Scientist: The target is ribosomal protein uL18 from a Marinimicrobia bacterium: MSVITKRNQWKNKQSRIAYKINKKLKCPKIIVFRSNKNISVQLIDNVTNSTICSSSSLDKSIAKEIAKSKNKIDKSNIVANDLSKKLKTKKIDQVVFDRSGYRFHGRVKAIADTLRDNGIKI

The starting antibody Fv, numbered sequentially along each chain, is: VH: EVQLVESGGGLVQPGGSLRLSCAASGFTVSSYEMHWVRQAPGKGLEWVGALFKILPPGYNSNLKSRFTISRDTSKNTVYLQMNSLRAEDTAVYYCARAGKSPGSRRFDYWGQGTLVTVSS VL: DIQMTQSPSSLSASVGDRVTITCRASESIYSDLSWYQQKPGKAPKLLIYNANNLESGVPSRFSGSGSGTDFTLTISSLQPEDFATYYCKQFYNYPLTFGQGTKVEIK

The two are predicted to dock like this:
């Protein structure tokens, strides 16, 4: 086996390792937007940076549920439930949170808890 | 009062099939996550899978091709269909209810368990 | 998968003793941990959820603490009915995983 052939075998092994790491990093990313009155979540394709789907407390499709909400945590749960239905339709069962801008409590934790309760891996 | 009662356990040969039932009373099964947990004799607890409210059922990865979780709302009952059974599947199988409120992450009610023995 | 490691695997204690059991997660689970008690031939019984919340009907001698990766169950004054096996469980991510258990035996 030549030196060039051994180098090619090493490169193929490194490519397989990088593929496995990139596969995990390619999970869609949840981005949470919070304001005093509202909450929105987007699911972003980590490869293309395009929006896969989203849900917001301002969406007309969930306005009745939002109107009955008791507090900001309850609104977060409603938005997360709506997102879970969209994830089911798109056959997405695993997402990741961008943790660089969040403390994992309050409304962000409520969203994560509701997604996990609905069967989504995080 | 909330109650969960498992049934359908028994002796089965390797490669066989068994369907376990978890009959619920005091609540509606479709309103809660329902989980299956097993315990081999003398061993610890192992999560088998869950029936979620929105997404399809989830399974421990070692079991998903052989086990199926379903429900019959009219009977308020959850099922665990087990196929291609192996000796290592010998265990007491419990059903458990997860708390309804988000952030209330616990198994608040368990059935008494049903024993499955897989032996030649 | 998140590995849950309990320590010790077993212990012997007398009625009245303070008992401490620890549980370590292989990655942060924040506070998404519950503790269960199991007696021989019985189903597990919930004691503590969200790391430190006492379940209704559980005696106040039981308490939980910790967050992140390190968690503790404490029995402040052990009673005869507390001789059992104790399990921690994370509910942070799937698959859900239990610690291997800690058997508390009479000395």
């Amino acid at each position: 086996m030549s030196v060039i052939t051994k180098r090619n075998q090493w490169k193929n092994k490194q490519s397989r390792i990088a593929y496995k790491i990139n596969k995990k990093l390619k999970c869609p990313k949840i981005i949470v937007f919070r304001s005093n009155k509202n909450i929105s979540v987007q699911l972003i394709d980590n490869v293309t940076n395009s929006t896969i789907c989203s849900s917001s407390s301002l969406d007309k499709s969930i306005a009745k549920e939002i109107a009955k909400s008791k507090n900001k945590i309850d609104k977060s749960n409603i938005v997360a439930n709506d997102l879970s239905k969209k994830l089911k339709t798109k056959k997405i069962d695993q997402v990741v949170f961008d943790r660089s801008g969040y403390r994992f409590h309050g409304r962000v934790k409520a969203i994560a808890d509701t997604l996990r309760d609905n069967g989504i891996k995080i | 009062e909330v109650q969960l009662v498992e049934s359908g356990g028994g002796l089965v040969q390797p490669g066989g099939s068994l369907r376990l039932s978890c009959a619920a009373s005091g609540f509606t099964v479709s309103s809660y996550e329902m989980h299956w947990v097993r315990q081999a004799p003398g061993k610890g607890l192992e999560w088998v899978g869950a029936l979620f409210k929105i997404l399809p059922p989830g399974y421990n990865s070692n079991l998903k091709s052989r086990f199926t979780i379903s429900r019959d709302t009219s009977k308020n009952t959850v099922y665990l269909q087990m196929n291609s059974l192996r000796a290592e599947d010998t265990a007491v199988y419990y059903c458990a209810r997860a708390g309804k409120s988000p952030g209330s992450r616990r198994f608040d009610y368990w059935g008494q368990g049903t024993l499955v023995t897989v032996s030649s | 998968d998140i590995q849950m490691t309990q320590s010790p695997s077993s212990l012997s204690a007398s009625v009245g003793d303070r008992v401490t059991i620890t549980c370590r997660a292989s990655e942060s689970i924040y506070s998404d941990l519950s503790w269960y008690q199991q007696k021989p031939g019985k189903a597990p019984k919930l004691l503590i959820y969200n790391a430190n919340n006492l379940e209704s009907g559980v005696p106040s001698r039981f308490s939980g603490s910790g967050s992140g990766t390190d968690f503790t169950l404490t029995i402040s004054s052990l009673q005869p009915e507390d001789f059992a096996t104790y399990y921690c469980k994370q509910f942070y991510n799937y698959p859900l995983t239990f610690g291997q258990g800690t058997k508390v035996e009479i000395k």

How does it sit?

Colleague: The heavy chain lies against target Ser84, Lys85, Lys88 and Asp117 through Ile120, while the light chain meets Phe104, Lys109, Arg116 and Ile122. All structures and binding effects here are computed, not measured.

Scientist: Light Tyr94 touches target Arg116 and Gly119, hydrogen-bonding to the Arg116 backbone. Does Y94E improve recognition?

Colleague: No, predicted recognition worsens, with no reliable pose. Glutamate presumably cannot replace the ring's packing, despite the nearby positive charge.

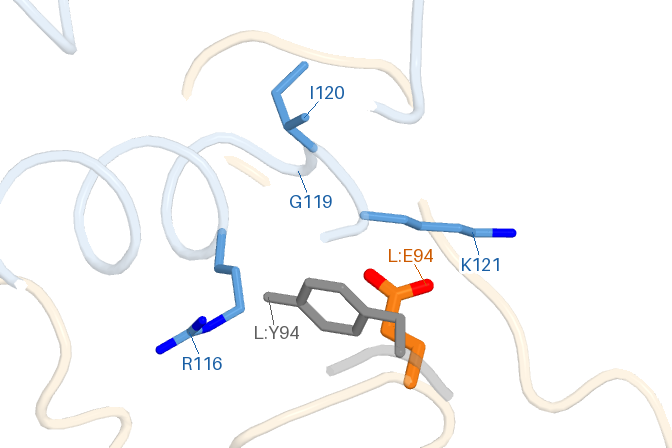
Light Y94E near target Arg116 and Gly119, with the old side chain gray, the new orange and the target blue. Dashes in these pictures mark polar contacts in a single prediction; the text goes by what most predictions agree on, which may be fewer bonds.

Scientist: Heavy Arg105 forms a salt bridge with target Asp117, near Arg116. Would R105H be a gain or a loss?

Colleague: A large predicted loss, leaving the pose uncertain. Shorter and mostly neutral, histidine probably cannot keep that bridge.

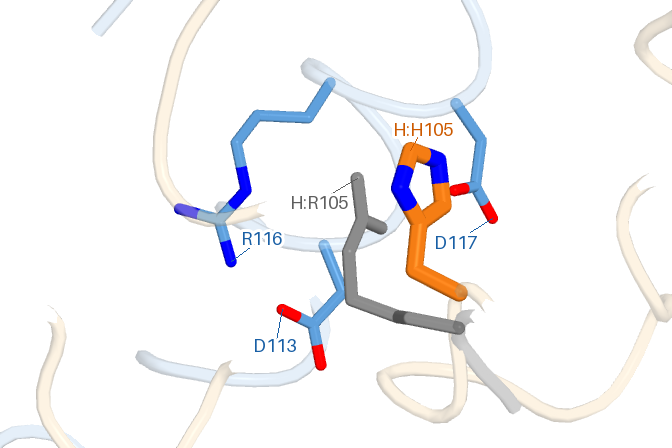
Heavy R105H with target Asp113, Arg116 and Asp117.

Scientist: Heavy Leu55 contacts target Asp93 and Asn118 through Ile120, with a backbone bond to Asn118. Would ordering L55F give me a better binder?

Colleague: No, a worse one is predicted, without a dependable pose. The rigid ring may fit less well than leucine.

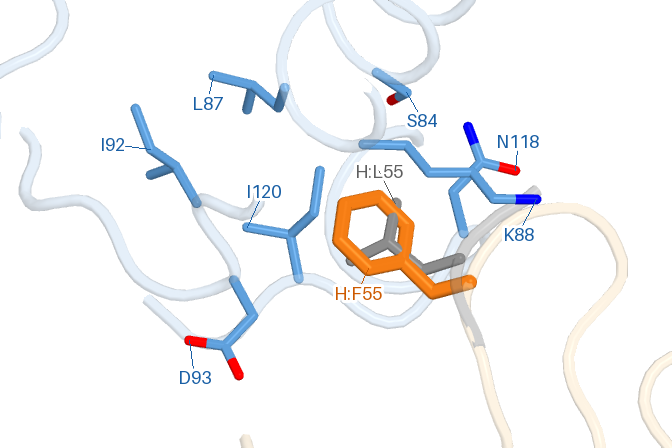
Heavy L55F near target Asp93, Asn118 and Ile120.

Scientist: Heavy Ile54 rests against target Ser84, Lys85, Lys88 and Asn118, its backbone bonding to Lys88. Predict the consequence of I54V.

Colleague: Probably no change in engagement. Valine keeps those contacts, so a smaller branched hydrophobe seems sufficient. The parent sequence stays.

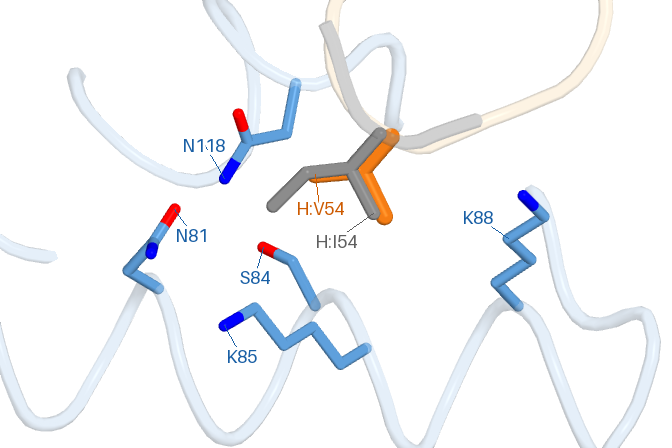
Heavy I54V with target Ser84, Lys85, Lys88 and Asn118.

Scientist: Does I54E, at that same heavy position beside the lysines, improve recognition?

Colleague: No, predicted recognition worsens sharply, and no clear pose emerges. Lysines have long hydrocarbon stems, and this spot apparently favors nonpolar packing over charge pairing.

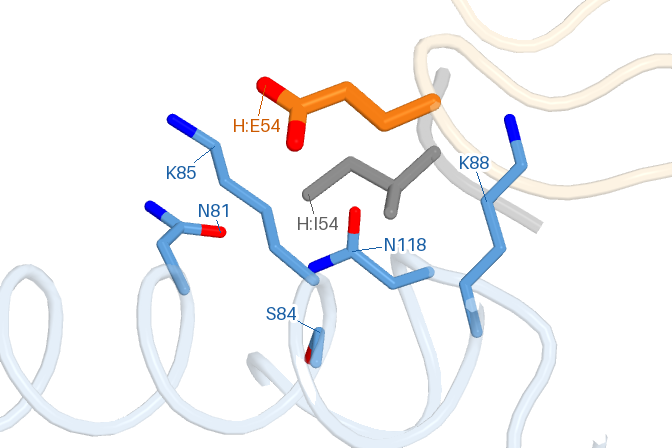
Heavy I54E near target Lys85 and Lys88.

Scientist: Light Asn93 touches target Ile122 and hydrogen-bonds to its backbone. Is N93H a gain or a loss?

Colleague: A predicted loss. The pose is unsettled, but the bulkier ring might disrupt the amide's bonding geometry.

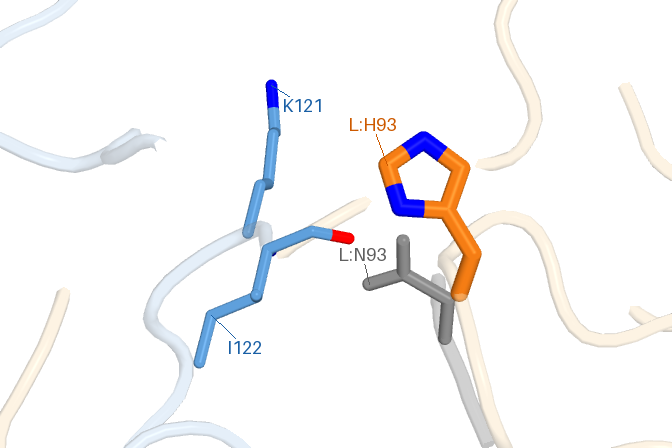
Light N93H with target Lys121 and Ile122.

Scientist: Light Tyr92 lies against target Arg116 and bonds to it through its own backbone. Would Y92D give me a better binder?

Colleague: No, a worse one is expected, with no trustworthy pose. Aspartate offers opposite charge but probably sacrifices useful aromatic packing.

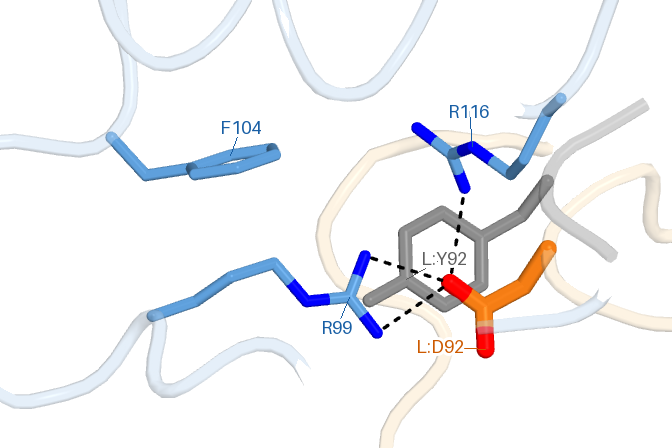
Light Y92D with target Arg99, Phe104 and Arg116.

Scientist: Heavy Arg106 makes no consistent target contact. What do you predict for R106Y?

Colleague: Probably stronger engagement, so it joins the parent sequence. Tyrosine makes no consistent contact either. Elsewhere, target Arg116 gains a hydrogen bond with light Asn93 but loses its bonds to light Asp32 and Tyr94. The contacts don't explain the gain; reshaping the loop or shedding positive charge near a basic target might.

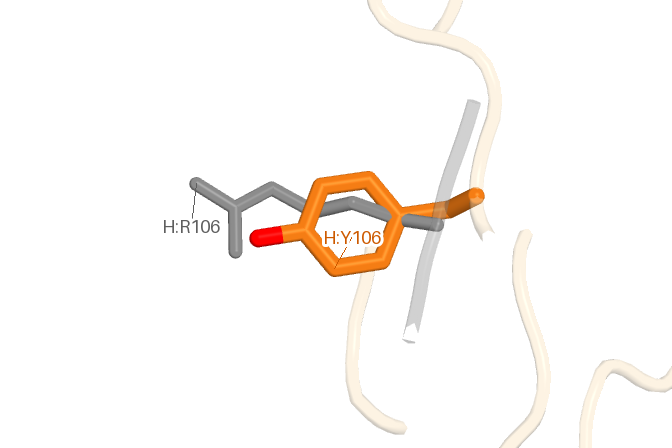
Heavy R106Y, with no target residue close enough to draw.

Scientist: Light Leu96 also lacks a lasting contact. Does L96Y improve recognition?

Colleague: Yes, predicted recognition improves, and the mutation is carried forward. Tyrosine only grazes target Arg116, but heavy Arg105 now presses against Asp117, and light Tyr94 shifts from Arg116 to Lys121. The ring may work by repositioning its neighbors.

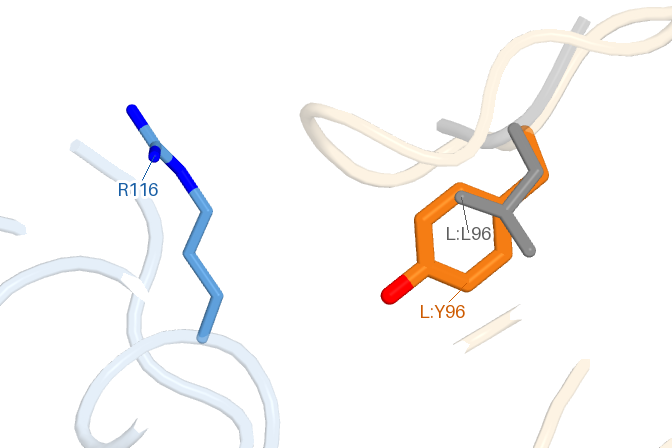
Light L96Y with target Arg116.

Scientist: Heavy Arg105 now bridges target Asp113 and Asp117, bonds to the Asp113 backbone and leans on Arg116. Would R105L be a gain or a loss?

Colleague: A large predicted loss, with no convincing pose. Leucine can form no salt bridges, which probably matters more than relieving repulsion from Arg116.

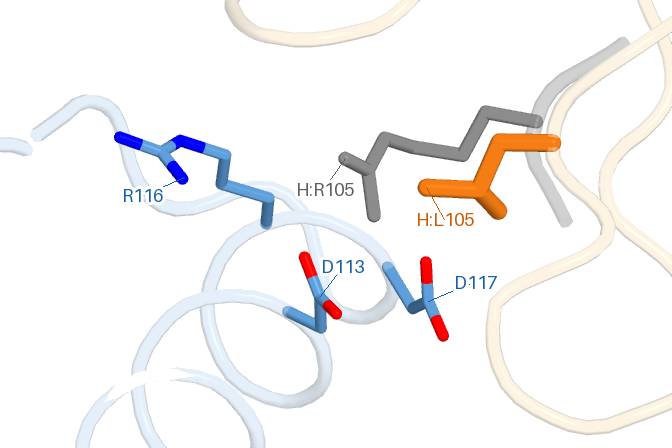
Heavy R105L laid onto the earlier design's pose, with target Asp113, Arg116 and Asp117.

Scientist: The backbone of heavy Gly103 hydrogen-bonds to target Asp117. Would ordering G103R give me a better binder?

Colleague: No, a far worse one is predicted. Arginine bridges target Asp113 but approaches positive Lys109. The backbone bond disappears, as does light Asn93's bond to Arg116. The loop may need glycine's small size or flexibility.

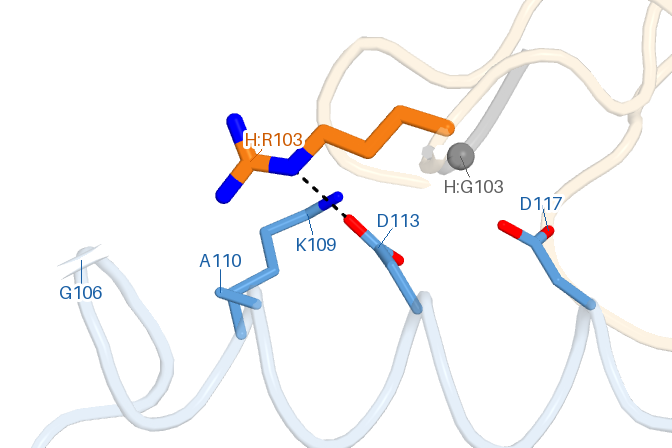
Heavy G103R with target Lys109, Asp113 and Asp117.

Scientist: Heavy Glu33 sits against target Asp117, acid beside acid. Predict the consequence of E33N.

Colleague: Probably stronger engagement, and the parent sequence takes it. Asparagine hydrogen-bonds to the Asp117 backbone, so likely repulsion gives way to a favorable polar contact.

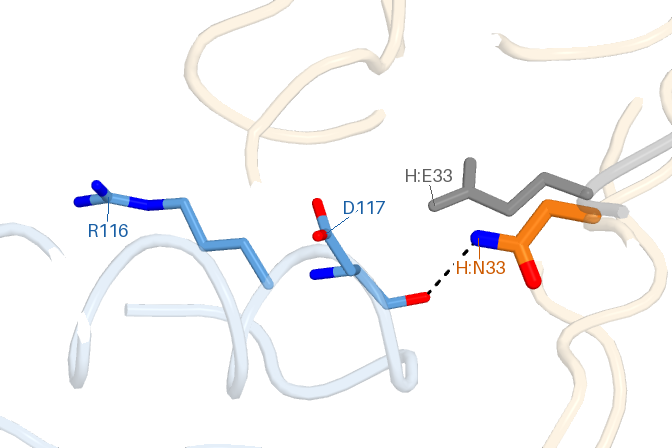
Heavy E33N with target Arg116 and Asp117.

Scientist: Heavy Leu55 now touches target Ser84 and Lys88 as well as its original partners. Does L55G improve recognition?

Colleague: No, predicted recognition worsens. Glycine merely brushes Lys88, while heavy Ile54 loses packing against Ser84 and Lys88, and light Tyr30 leaves Phe104. Leucine seems both to fill space and to seat its neighbor.

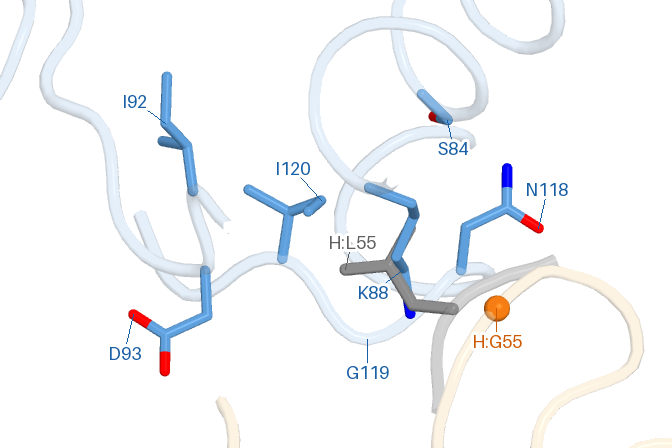
Heavy L55G near target Lys88, Asn118 and Ile120.

Scientist: And heavy L55Y, replacing that same leucine: gain or loss?

Colleague: A predicted loss. Tyrosine keeps most contacts and hydrogen-bonds to the backbone of target Leu87, Lys88 and Ile92, but heavy Ile54 loses Ser84 and Lys85. Taken with phenylalanine and glycine, this suggests leucine's size and shape suit the site best.

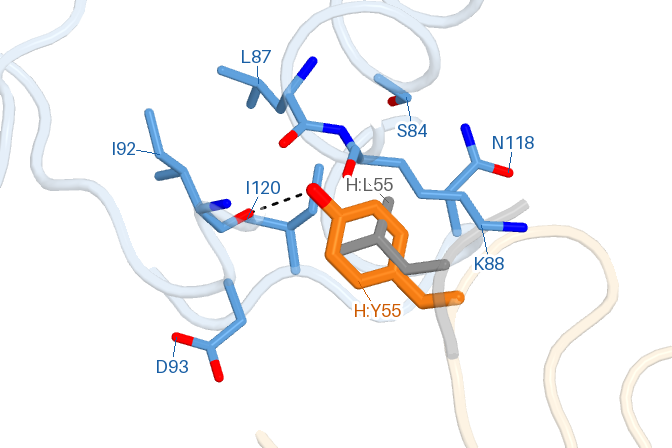
Heavy L55Y near target Leu87, Lys88 and Ile92.

Scientist: Heavy Pro102 touches target Asn77. Would P102I give me a better binder?

Colleague: No, an equivalent one is predicted, so proline stays. Isoleucine keeps Asn77 and reaches Asp113, but nonpolar contact with an acid probably adds little.

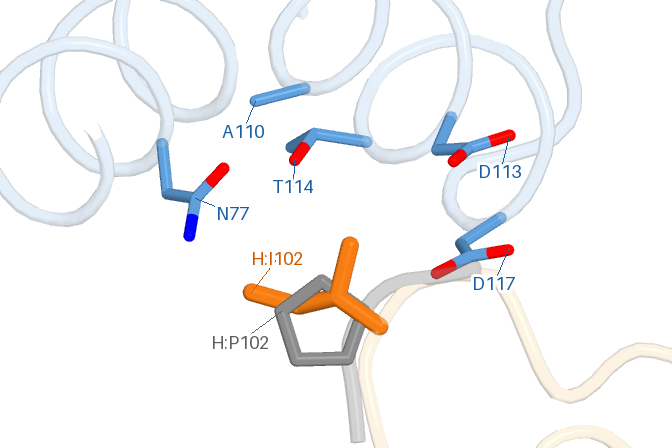
Heavy P102I near target Asn77 and Asp113.

Scientist: Heavy Arg105 still bridges target Asp113 and Asp117. What do you predict for R105V?

Colleague: Probably weaker engagement. Valine scarcely reaches Asp117, and light Tyr92 and Asn93 lose hydrogen bonds to Arg116, though light Asp32 gains a bridge to Lys109. As with histidine and leucine, missing arginine's reach and charge is the likely cause.

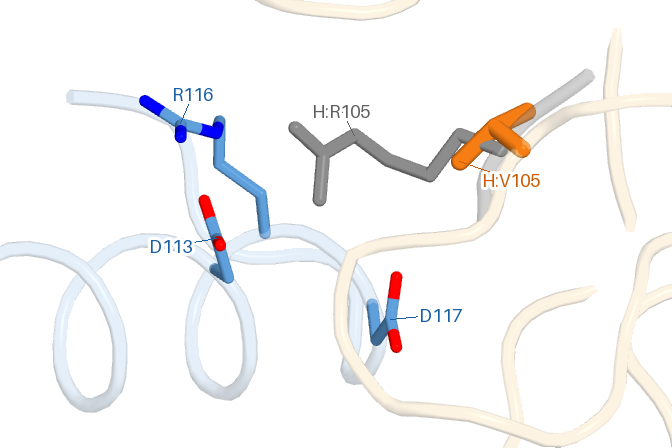
Heavy R105V with target Asp113, Arg116 and Asp117.

Scientist: Which design comes out best?

Colleague: Heavy E33N/R106Y with light L96Y. It is predicted to bind far better than the start, with a confidently modelled interface: VH: EVQLVESGGGLVQPGGSLRLSCAASGFTVSSYNMHWVRQAPGKGLEWVGALFKILPPGYNSNLKSRFTISRDTSKNTVYLQMNSLRAEDTAVYYCARAGKSPGSRYFDYWGQGTLVTVSS VL: DIQMTQSPSSLSASVGDRVTITCRASESIYSDLSWYQQKPGKAPKLLIYNANNLESGVPSRFSGSGSGTDFTLTISSLQPEDFATYYCKQFYNYPYTFGQGTKVEIK

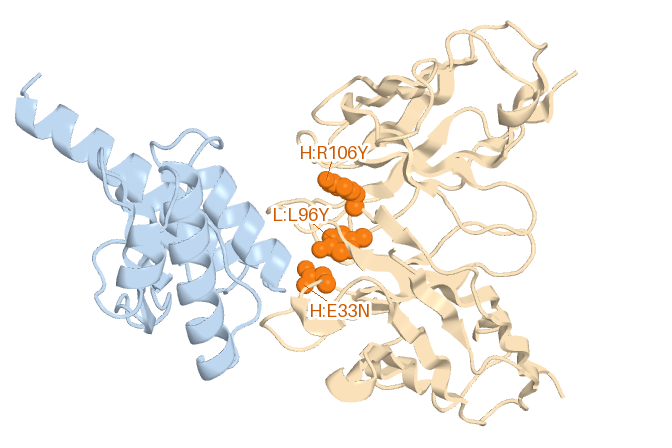
The final complex, target pale blue and binder pale orange, with changed side chains as orange spheres.

Scientist: So what does this target want?

Colleague: The predictions favor an interface centered on target Asp113, Arg116 and Asp117. On the heavy chain, that means arginine at 105 to bridge the acids, glycine at 103 and neutral asparagine at 33. Toward target Lys88 and Asn118, they favor isoleucine or valine at heavy 54 and leucine at 55. On the light chain, Tyr92 and Asn93 hold Arg116, while Tyr94 rests against Lys121. Tyrosines at heavy 106 and light 96 appear to help indirectly.

They disfavor acids at heavy 33 and 54 or light 92 and 94, rings or glycine at heavy 55, histidine at light 93 and arginine at heavy 103. A nearby opposite charge seems a poor reason to give up existing packing or a backbone bond.